Nanobody edits against a DUF3421 domain-containing protein

The starting design is a 118-residue nanobody that sits across strands and loops of its target, a DUF3421 domain-containing protein from Araneoidea.

Target sequence: MANARRIDPPCSPPDCPWVSMTSSSPKPKNAVYFNGKLHGDEAYIGRVYDDGCYLVGTAIPSKKKCIYLNKRLEIKSTDTYDILTCDCGNPLDFLPMGLDSNLLFVAGGDEDDCLYCSRVVDGENTYYGWADKAINTVYIPRESSVGPNKLKRDFCITDP

Starting design: ELQLVESGGGLVQAGGSLTVSCAASGFTISNYNMGWSRQAPGKERELVAYIFKWGATIYEDTVKGRFTISRDNAKNTLYLQMNSLKPEDTAMYYCARYLSLPNGENYWGQGTQVTVSG

Structure prediction before any mutation:
């Protein structure tokens, strides 16, 4: 009589695996999506292993590529990348840059340094890139006479 | 003991050039992201130039093309070469070591004054 209301166990702590993509890979159904577009294509959070470091970029599965800013701050494109997925709802969100938080999503880096996921929205375009918390600076694959520091810049967090 | 000691500041005429230096001890600068910030009276400290441990550099928009950050790893010293100086570049210039860890703290030098007269 007593246990009439079994609550399903909550999802494990956010499990947002990176899924490997190539030019032949279909977009995963559980790819994390914040309704962003880049030049009319759906934009997703991606990462690229480049020169010993995972760098966050803007994945465009419809064009079979991820664009990113490399360690030399040059815009690059590759068809070999990882796309961020989540197995149990979307536990991620974005906060304006400059907020101090233990919730920052470590999306990249190397064995010695963490790099974070960032988002910049410029008109109808959404860019994902990497961020350096130490100086609150984002690095997105965008060509412009106006730098990303003058645009609204967000850090990705794990939603509490 | 960890130390950052800036030097080379002074008074310079508009259009002139100046190099400031930051001697580091207690750590190896090539293992860290390093940078220069400045603070003018009544204003917030602002990043001027930044060098990643792997060598890439970034600059604040108003100094691009005029300022150059560099380092001499053998001397464990960070530099900022400032050309085409303007009165608005007048500020205290601070060297910093940056940590990109969730709980990391940046370490700051004591600063060197740069004054640009018109």
């Amino acid at each position: 009589m007593a246990n009439a209301r079994r609550i399903d166990p909550p999802c494990s702590p956010p499990d947002c695996p990176w899924v490997s993509m190539t030019s032949s890979s279909p977009k995963p159904k559980n790819a994390v999506y914040f309704n962003g577009k880049l030049h009319g294509d759906e934009a997703y959070i991606g990462r690229v292993y480049d020169d010993g470091c995972y760098l966050v970029g803007t994945a465009i599965p419809s064009k079979k590529k991820c664009i990113y800013l490399n360690k030399r701050l040059e815009i690059k494109s590759t068809d070999t990348y990882d796309i961020l997925t989540c197995d149990c709802g979307n536990p991620l969100d974005f906060l304006p840059m400059g907020l101090d938080s233990n919730l920052l999503f470590v999306a990249g880096g190397d064995e010695d340094d963490c790099l974070y996921c960032s988002r910049v929205v410029d008109g109808e375009n959404t860019y994902y890139g990497w961020a350096d918390k130490a100086i609150n600076t984002v690095y997105i694959p965008r060509e412009s006479s106006v730098g990303p520091n003058k645009l609204k810049r967000d850090f990705c967090i794990t939603d509490p | 003991e960890l130390q950052l000691v800036e030097s080379g500041g002074g008074l310079v005429q508009a259009g002139g050039s100046l190099t400031v230096s930051c001697a580091a001890s207690g750590f190896t600068i090539s293992n860290y992201n390093m940078g220069w910030s400045r603070q003018a009276p009544g204003k917030e400290r602002e990043l001027v130039a930044y060098i990643f441990k792997w060598g890439a550099t970034i600059y604040e928009d108003t100094v691009k093309g005029r300022f150059t950050i560099s380092r001499d790893n053998a001397k464990n010293t960070l530099y900022l070469q400032m050309n085409s100086l303007k009165p608005e570049d007048t500020a205290m210039y601070y060297c910093a070591r940056y940590l990109s860890l969730p709980n990391g703290e940046n370490y700051w030098g004591q600063g060197t004054q740069v004054t640009v007269s018109g």

Numbering is sequential along each chain and follows no antibody scheme. All structures and binding changes here come from computation, and none has been checked by measurement.

In the binder's CDR2, Y50, F52, W54 and I58 cover target K71, L73, W130, D132, I135 and Y139, while K53 forms salt bridges with target D110 and D113. In CDR3, Y98, S100, P102 and N106 meet the target's loops at C114, K133, A134 and I135. Framework L47 also rests on target I135. Each edit is made to the template, meaning the best design so far, and judged against it.

1. Problem: Binder S100, in CDR3, hydrogen-bonds to the backbone of target C114 through both its backbone and its side chain. Should S100→N be avoided? Solution: No, it boosts predicted binding, and N100 enters the template. Asparagine keeps those bonds, adds hydrogen bonds to target D132 and the K133 backbone, and lies against D132. Its longer amide probably bridges parts of the target that serine cannot span.

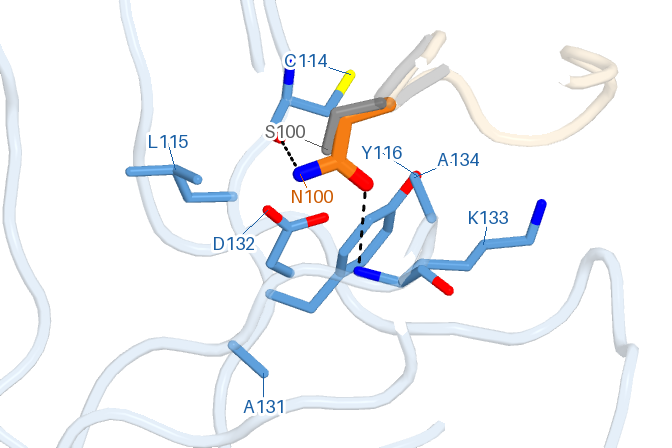
S100→N near target C114, D132 and K133, with the old side chain gray, the new one orange and target residues blue. Here and below, any dashes link polar atoms that lie close in one sampled model; the description keeps to bonds found in a majority of the models.

2. Problem: Binder F52, in CDR2, rests against target W130 and Y139. Might F52→Y make this a weaker binder? Solution: Not weaker; it is predicted to be stronger, and Y52 joins the template. Tyrosine contacts and hydrogen-bonds to target D132 and Y139. The added hydroxyl seems to outweigh losing the W130 contact and the bond from binder N106 to the target A134 backbone.

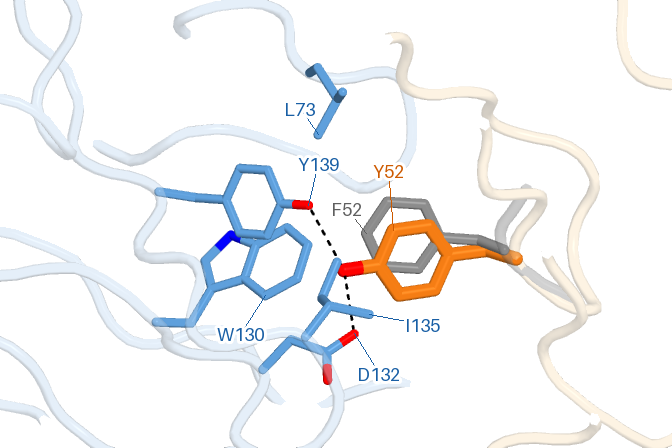
F52→Y among target W130, D132 and Y139.

3. Problem: Binder N100 hydrogen-bonds to target D132 and the backbones of C114 and K133. Does N100→K sacrifice binding strength? Solution: Yes, a great deal of predicted strength is sacrificed, so N100 stays. Lysine loses those bonds and only leans on target D112. Although its charge suits an acidic loop, it is probably too long for the space asparagine fills.

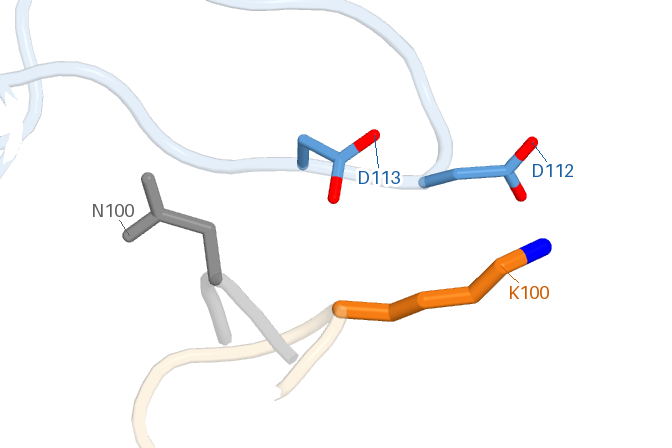
N100→K near target D112 and D113, with the old binder laid onto the new pose.

4. Problem: The amide of binder N100 links target C114, D132 and K133. If N100→V went into the binder, would the complex be more or less stable? Solution: Much less stable, as modelled, and the template is unchanged. Valine keeps the backbone pairing with target C114 and touches D113. Its side chain cannot hydrogen-bond, which likely leaves this polar site unsatisfied.

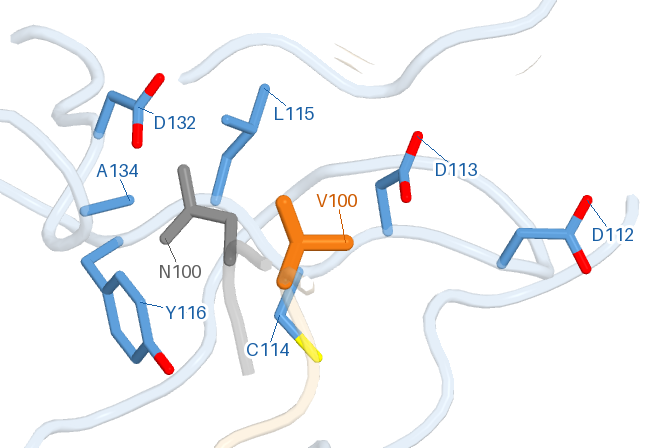
N100→V beside target D113, C114 and D132.

5. Problem: Binder Y98, in CDR3, lies over target A134 and I135. True or false: relative to the template, Y98→N would favor binding. Solution: False; it is predicted to disfavor binding strongly, so Y98 stays. Asparagine reaches only A134, and binder Y50 loses its hydrogen bond to target D132, though binder N100 gains contact with target Y116. The ring is probably needed to cover this nonpolar patch.

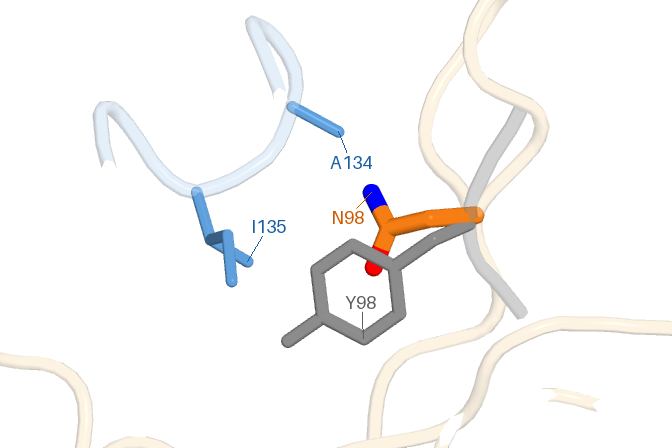
Y98→N beside target A134 and I135.

6. Problem: Binder N100 sits against target D132, bonding to it and to the neighboring target backbone. Should N100→D be avoided? Solution: Yes, computed binding drops sharply, and the edit is set aside. Aspartate keeps the backbone pairing with target C114 and touches D113, but brings a negative charge close to D132. Since the shape barely changes, repulsion and the loss of the amide donor are the likely causes.

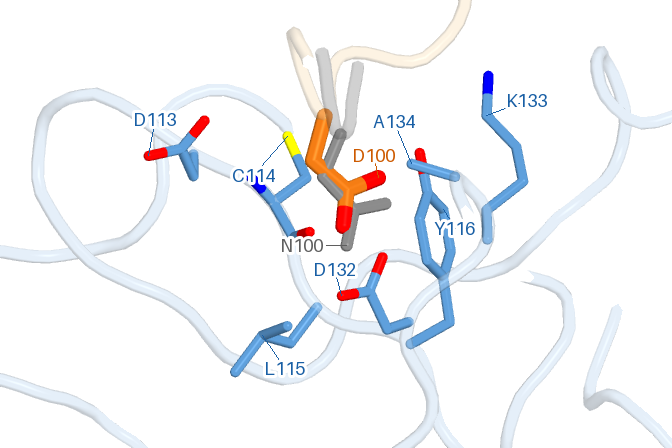
N100→D near target D113, C114 and D132.

7. Problem: Binder Y52 touches and hydrogen-bonds to target D132 and Y139. Might Y52→I leave a weaker binder? Solution: Yes, a far weaker one by prediction, so Y52 stays. Isoleucine contacts target L73 and Y139 without hydrogen bonds, and binder W54 loses its bond to the target K71 backbone. Binder N33 gains a bond to target D132, and binder A56 meets target R72 and L73, but these apparently cannot replace the ring and hydroxyl.

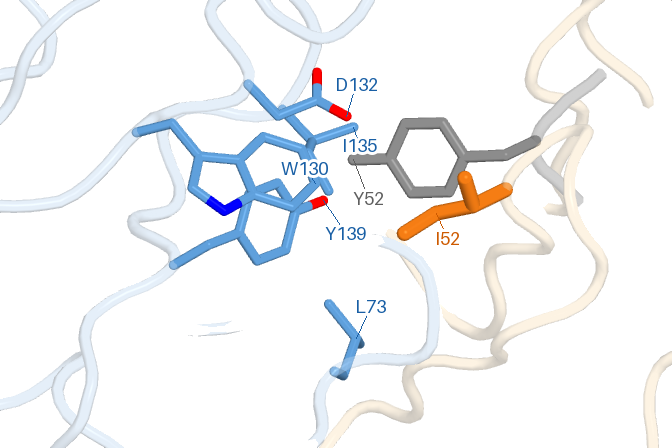
Y52→I among target L73, D132 and Y139.

8. Problem: Binder W54, in CDR2, lies along target K71 and hydrogen-bonds to its backbone. Does W54→Y sacrifice binding strength? Solution: Yes, the predicted sacrifice is large, and W54 remains. The tyrosine cannot be placed reliably, so its contacts offer no explanation. One possibility is that a phenol cannot match the breadth and hydrogen-bond geometry of an indole.

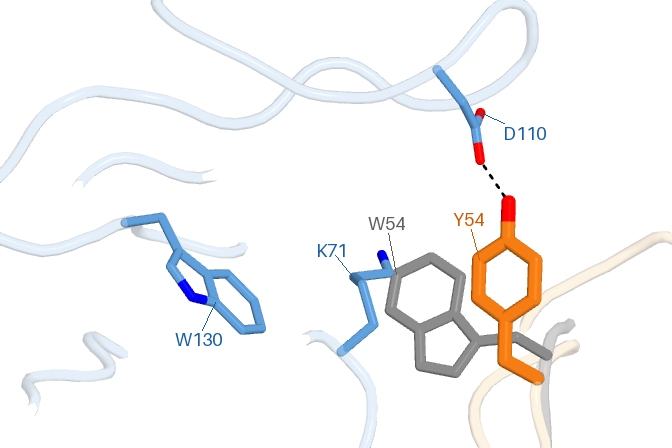
W54→Y near target K71, D110 and W130.

9. Problem: Binder Y50, in CDR2, hydrogen-bonds to target D132 and rests on I135. With Y50→V, would the complex be more or less stable? Solution: It is expected to be less stable, so Y50 stays. Valine still touches I135, and binder N106 regains its bond to the target A134 backbone. The missing hydrogen bond to D132 probably accounts for the decline.

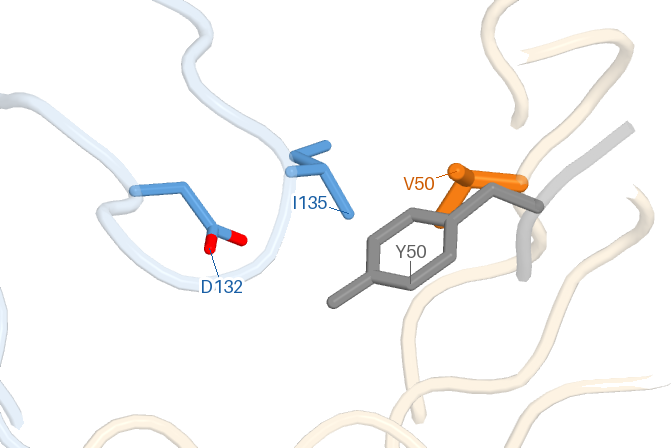
Y50→V beside target D132 and I135.

10. Problem: Binder Y50 spans target D132 and I135. True or false: relative to the template, Y50→L would favor binding. Solution: False; modelled binding is heavily disfavored, and the template stands. Leucine keeps the I135 contact but cannot bond to D132, and binder K53 loses its salt bridge to target D113. Binder N100 gains packing and a backbone hydrogen bond with target Y116, apparently too little to compensate.

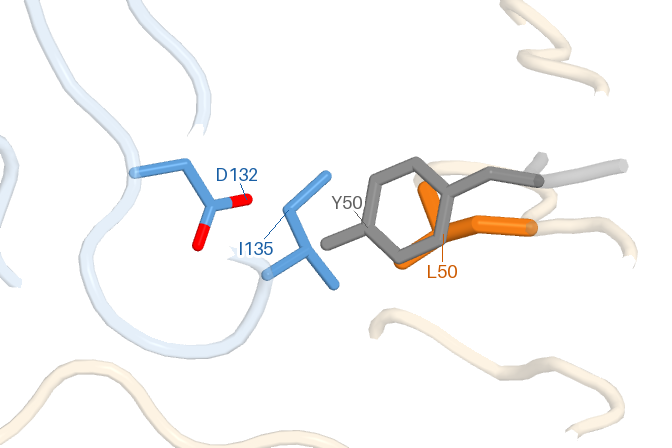
Y50→L beside target D132 and I135.

11. Problem: Binder N100 fits between target C114, D132 and K133, hydrogen-bonding to each. Should N100→F be avoided? Solution: Yes, predicted binding falls steeply, so N100 is kept. Phenylalanine presses against target D113, D132 and A134 but makes no hydrogen bonds, even through its backbone. A bulky nonpolar ring seems ill suited to these carboxylates and backbone groups.

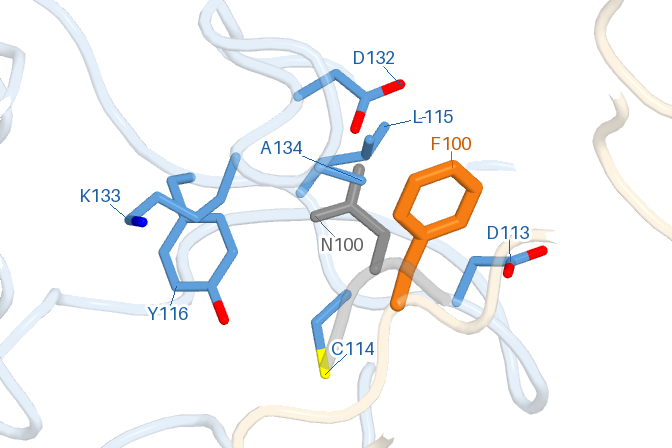
N100→F among target D113, D132 and A134.

12. Problem: Binder Y50 offers its hydroxyl to target D132 and its ring to I135. Might Y50→M weaken the binder? Solution: Yes, it is computed to be weaker, and Y50 remains. Methionine retains only the I135 contact. Binder K53 loses its bridge to target D113, while binder N33 and N106 gain bonds to target D113 and the A134 backbone, respectively. Valine, leucine and methionine all lack the D132 bond, a likely shared cause, but the contacts do not clearly explain why leucine fares worst.

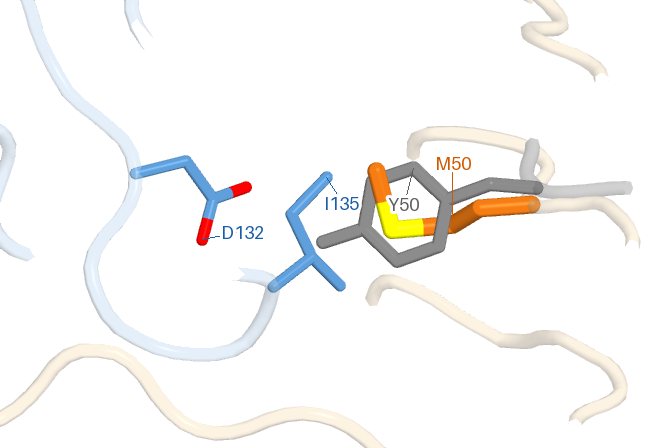
Y50→M beside target D132 and I135.

13. Problem: Binder L99, in CDR3, only grazes target A134. Does L99→S sacrifice binding strength? Solution: No, predicted strength improves greatly, and S99 enters the template. Serine merely brushes target D113 and A134, so its own contacts do not explain the gain. Binder W54 now reaches target W130, and binder N100 trades its backbone pairing with target C114 for packing there and a backbone bond to target Y116. Binder K53 loses its bridge to target D113, and binder P102 draws back from target C114. A smaller residue may let CDR3 settle more favorably.

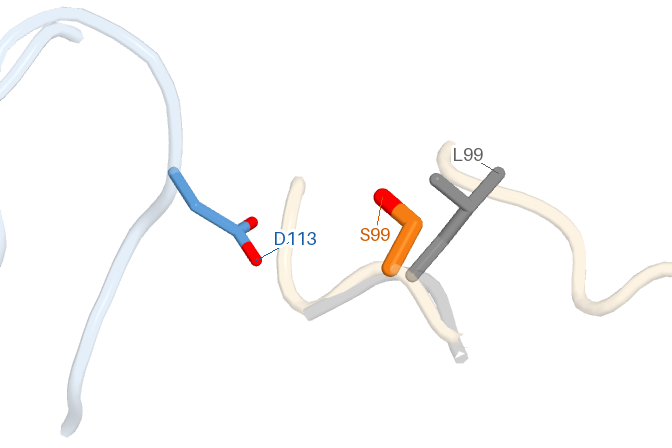
L99→S beside target D113.

14. Problem: Binder N100 now nestles against target C114, Y116 and D132, with hydrogen bonds to D113, Y116, D132, K133 and A134. If N100→Y went in, would the complex be more or less stable? Solution: Far less stable by prediction, so N100 stays. Tyrosine touches only target D113. Binder Y50 and W54 lose packing against target D132 and W130, respectively, and binder K53 switches its bridge from target D110 to D113. The ring is probably too large and disturbs its neighbors.

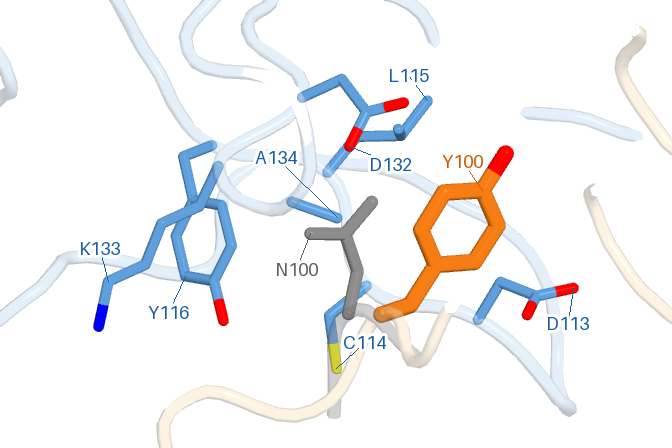
N100→Y near target D113, Y116 and D132.

15. Problem: Binder P102, in CDR3, makes only faint contact with target V106, C114, Y116 and K133. True or false: relative to the template, P102→Q would favor binding. Solution: False; predicted binding is about the same, and P102 is retained. Glutamine's backbone hydrogen-bonds to target S101 and Y116, while its side chain bonds to the target L104 backbone and rests on V106 and Y116. Losing proline's rigidity may offset these additions.

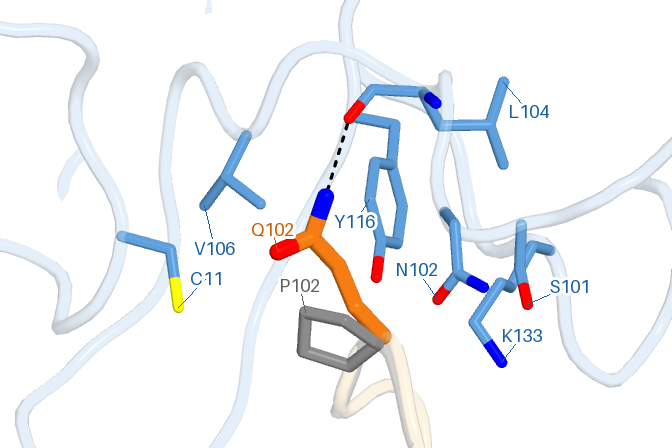
P102→Q among target S101, L104, V106 and Y116.

The best design overall carries F52→Y + L99→S + S100→N. It is predicted to bind far better than the start, and its interface is modelled with confidence.

Final design: ELQLVESGGGLVQAGGSLTVSCAASGFTISNYNMGWSRQAPGKERELVAYIYKWGATIYEDTVKGRFTISRDNAKNTLYLQMNSLKPEDTAMYYCARYSNLPNGENYWGQGTQVTVSG

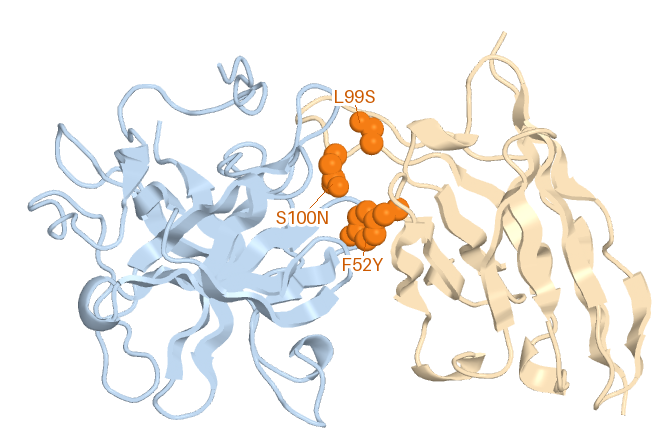
The whole final complex, with the target pale blue, the binder pale orange and the side chains changed by F52→Y + L99→S + S100→N as orange spheres.

The predictions favor a binder that surrounds target D132 with neutral hydrogen-bond donors: tyrosines at binder positions 50 and 52 and asparagine at 100, which also ties into the target's backbone. Around them, they favor tryptophan at 54 against target K71 and W130, and tyrosine at 98 over target A134 and I135. Serine is preferred to leucine at 99, despite making little contact. Binder L47 and I58 add nonpolar packing, K53 pairs with target D110, and the binder L101 backbone bonds to target D113 and K133, although no edit tests these positions. Position 102 accepts proline or glutamine. The predictions argue against aliphatic side chains at 50 and 52, smaller replacements at 54 and 98, and charged, nonpolar or bulky residues at 100.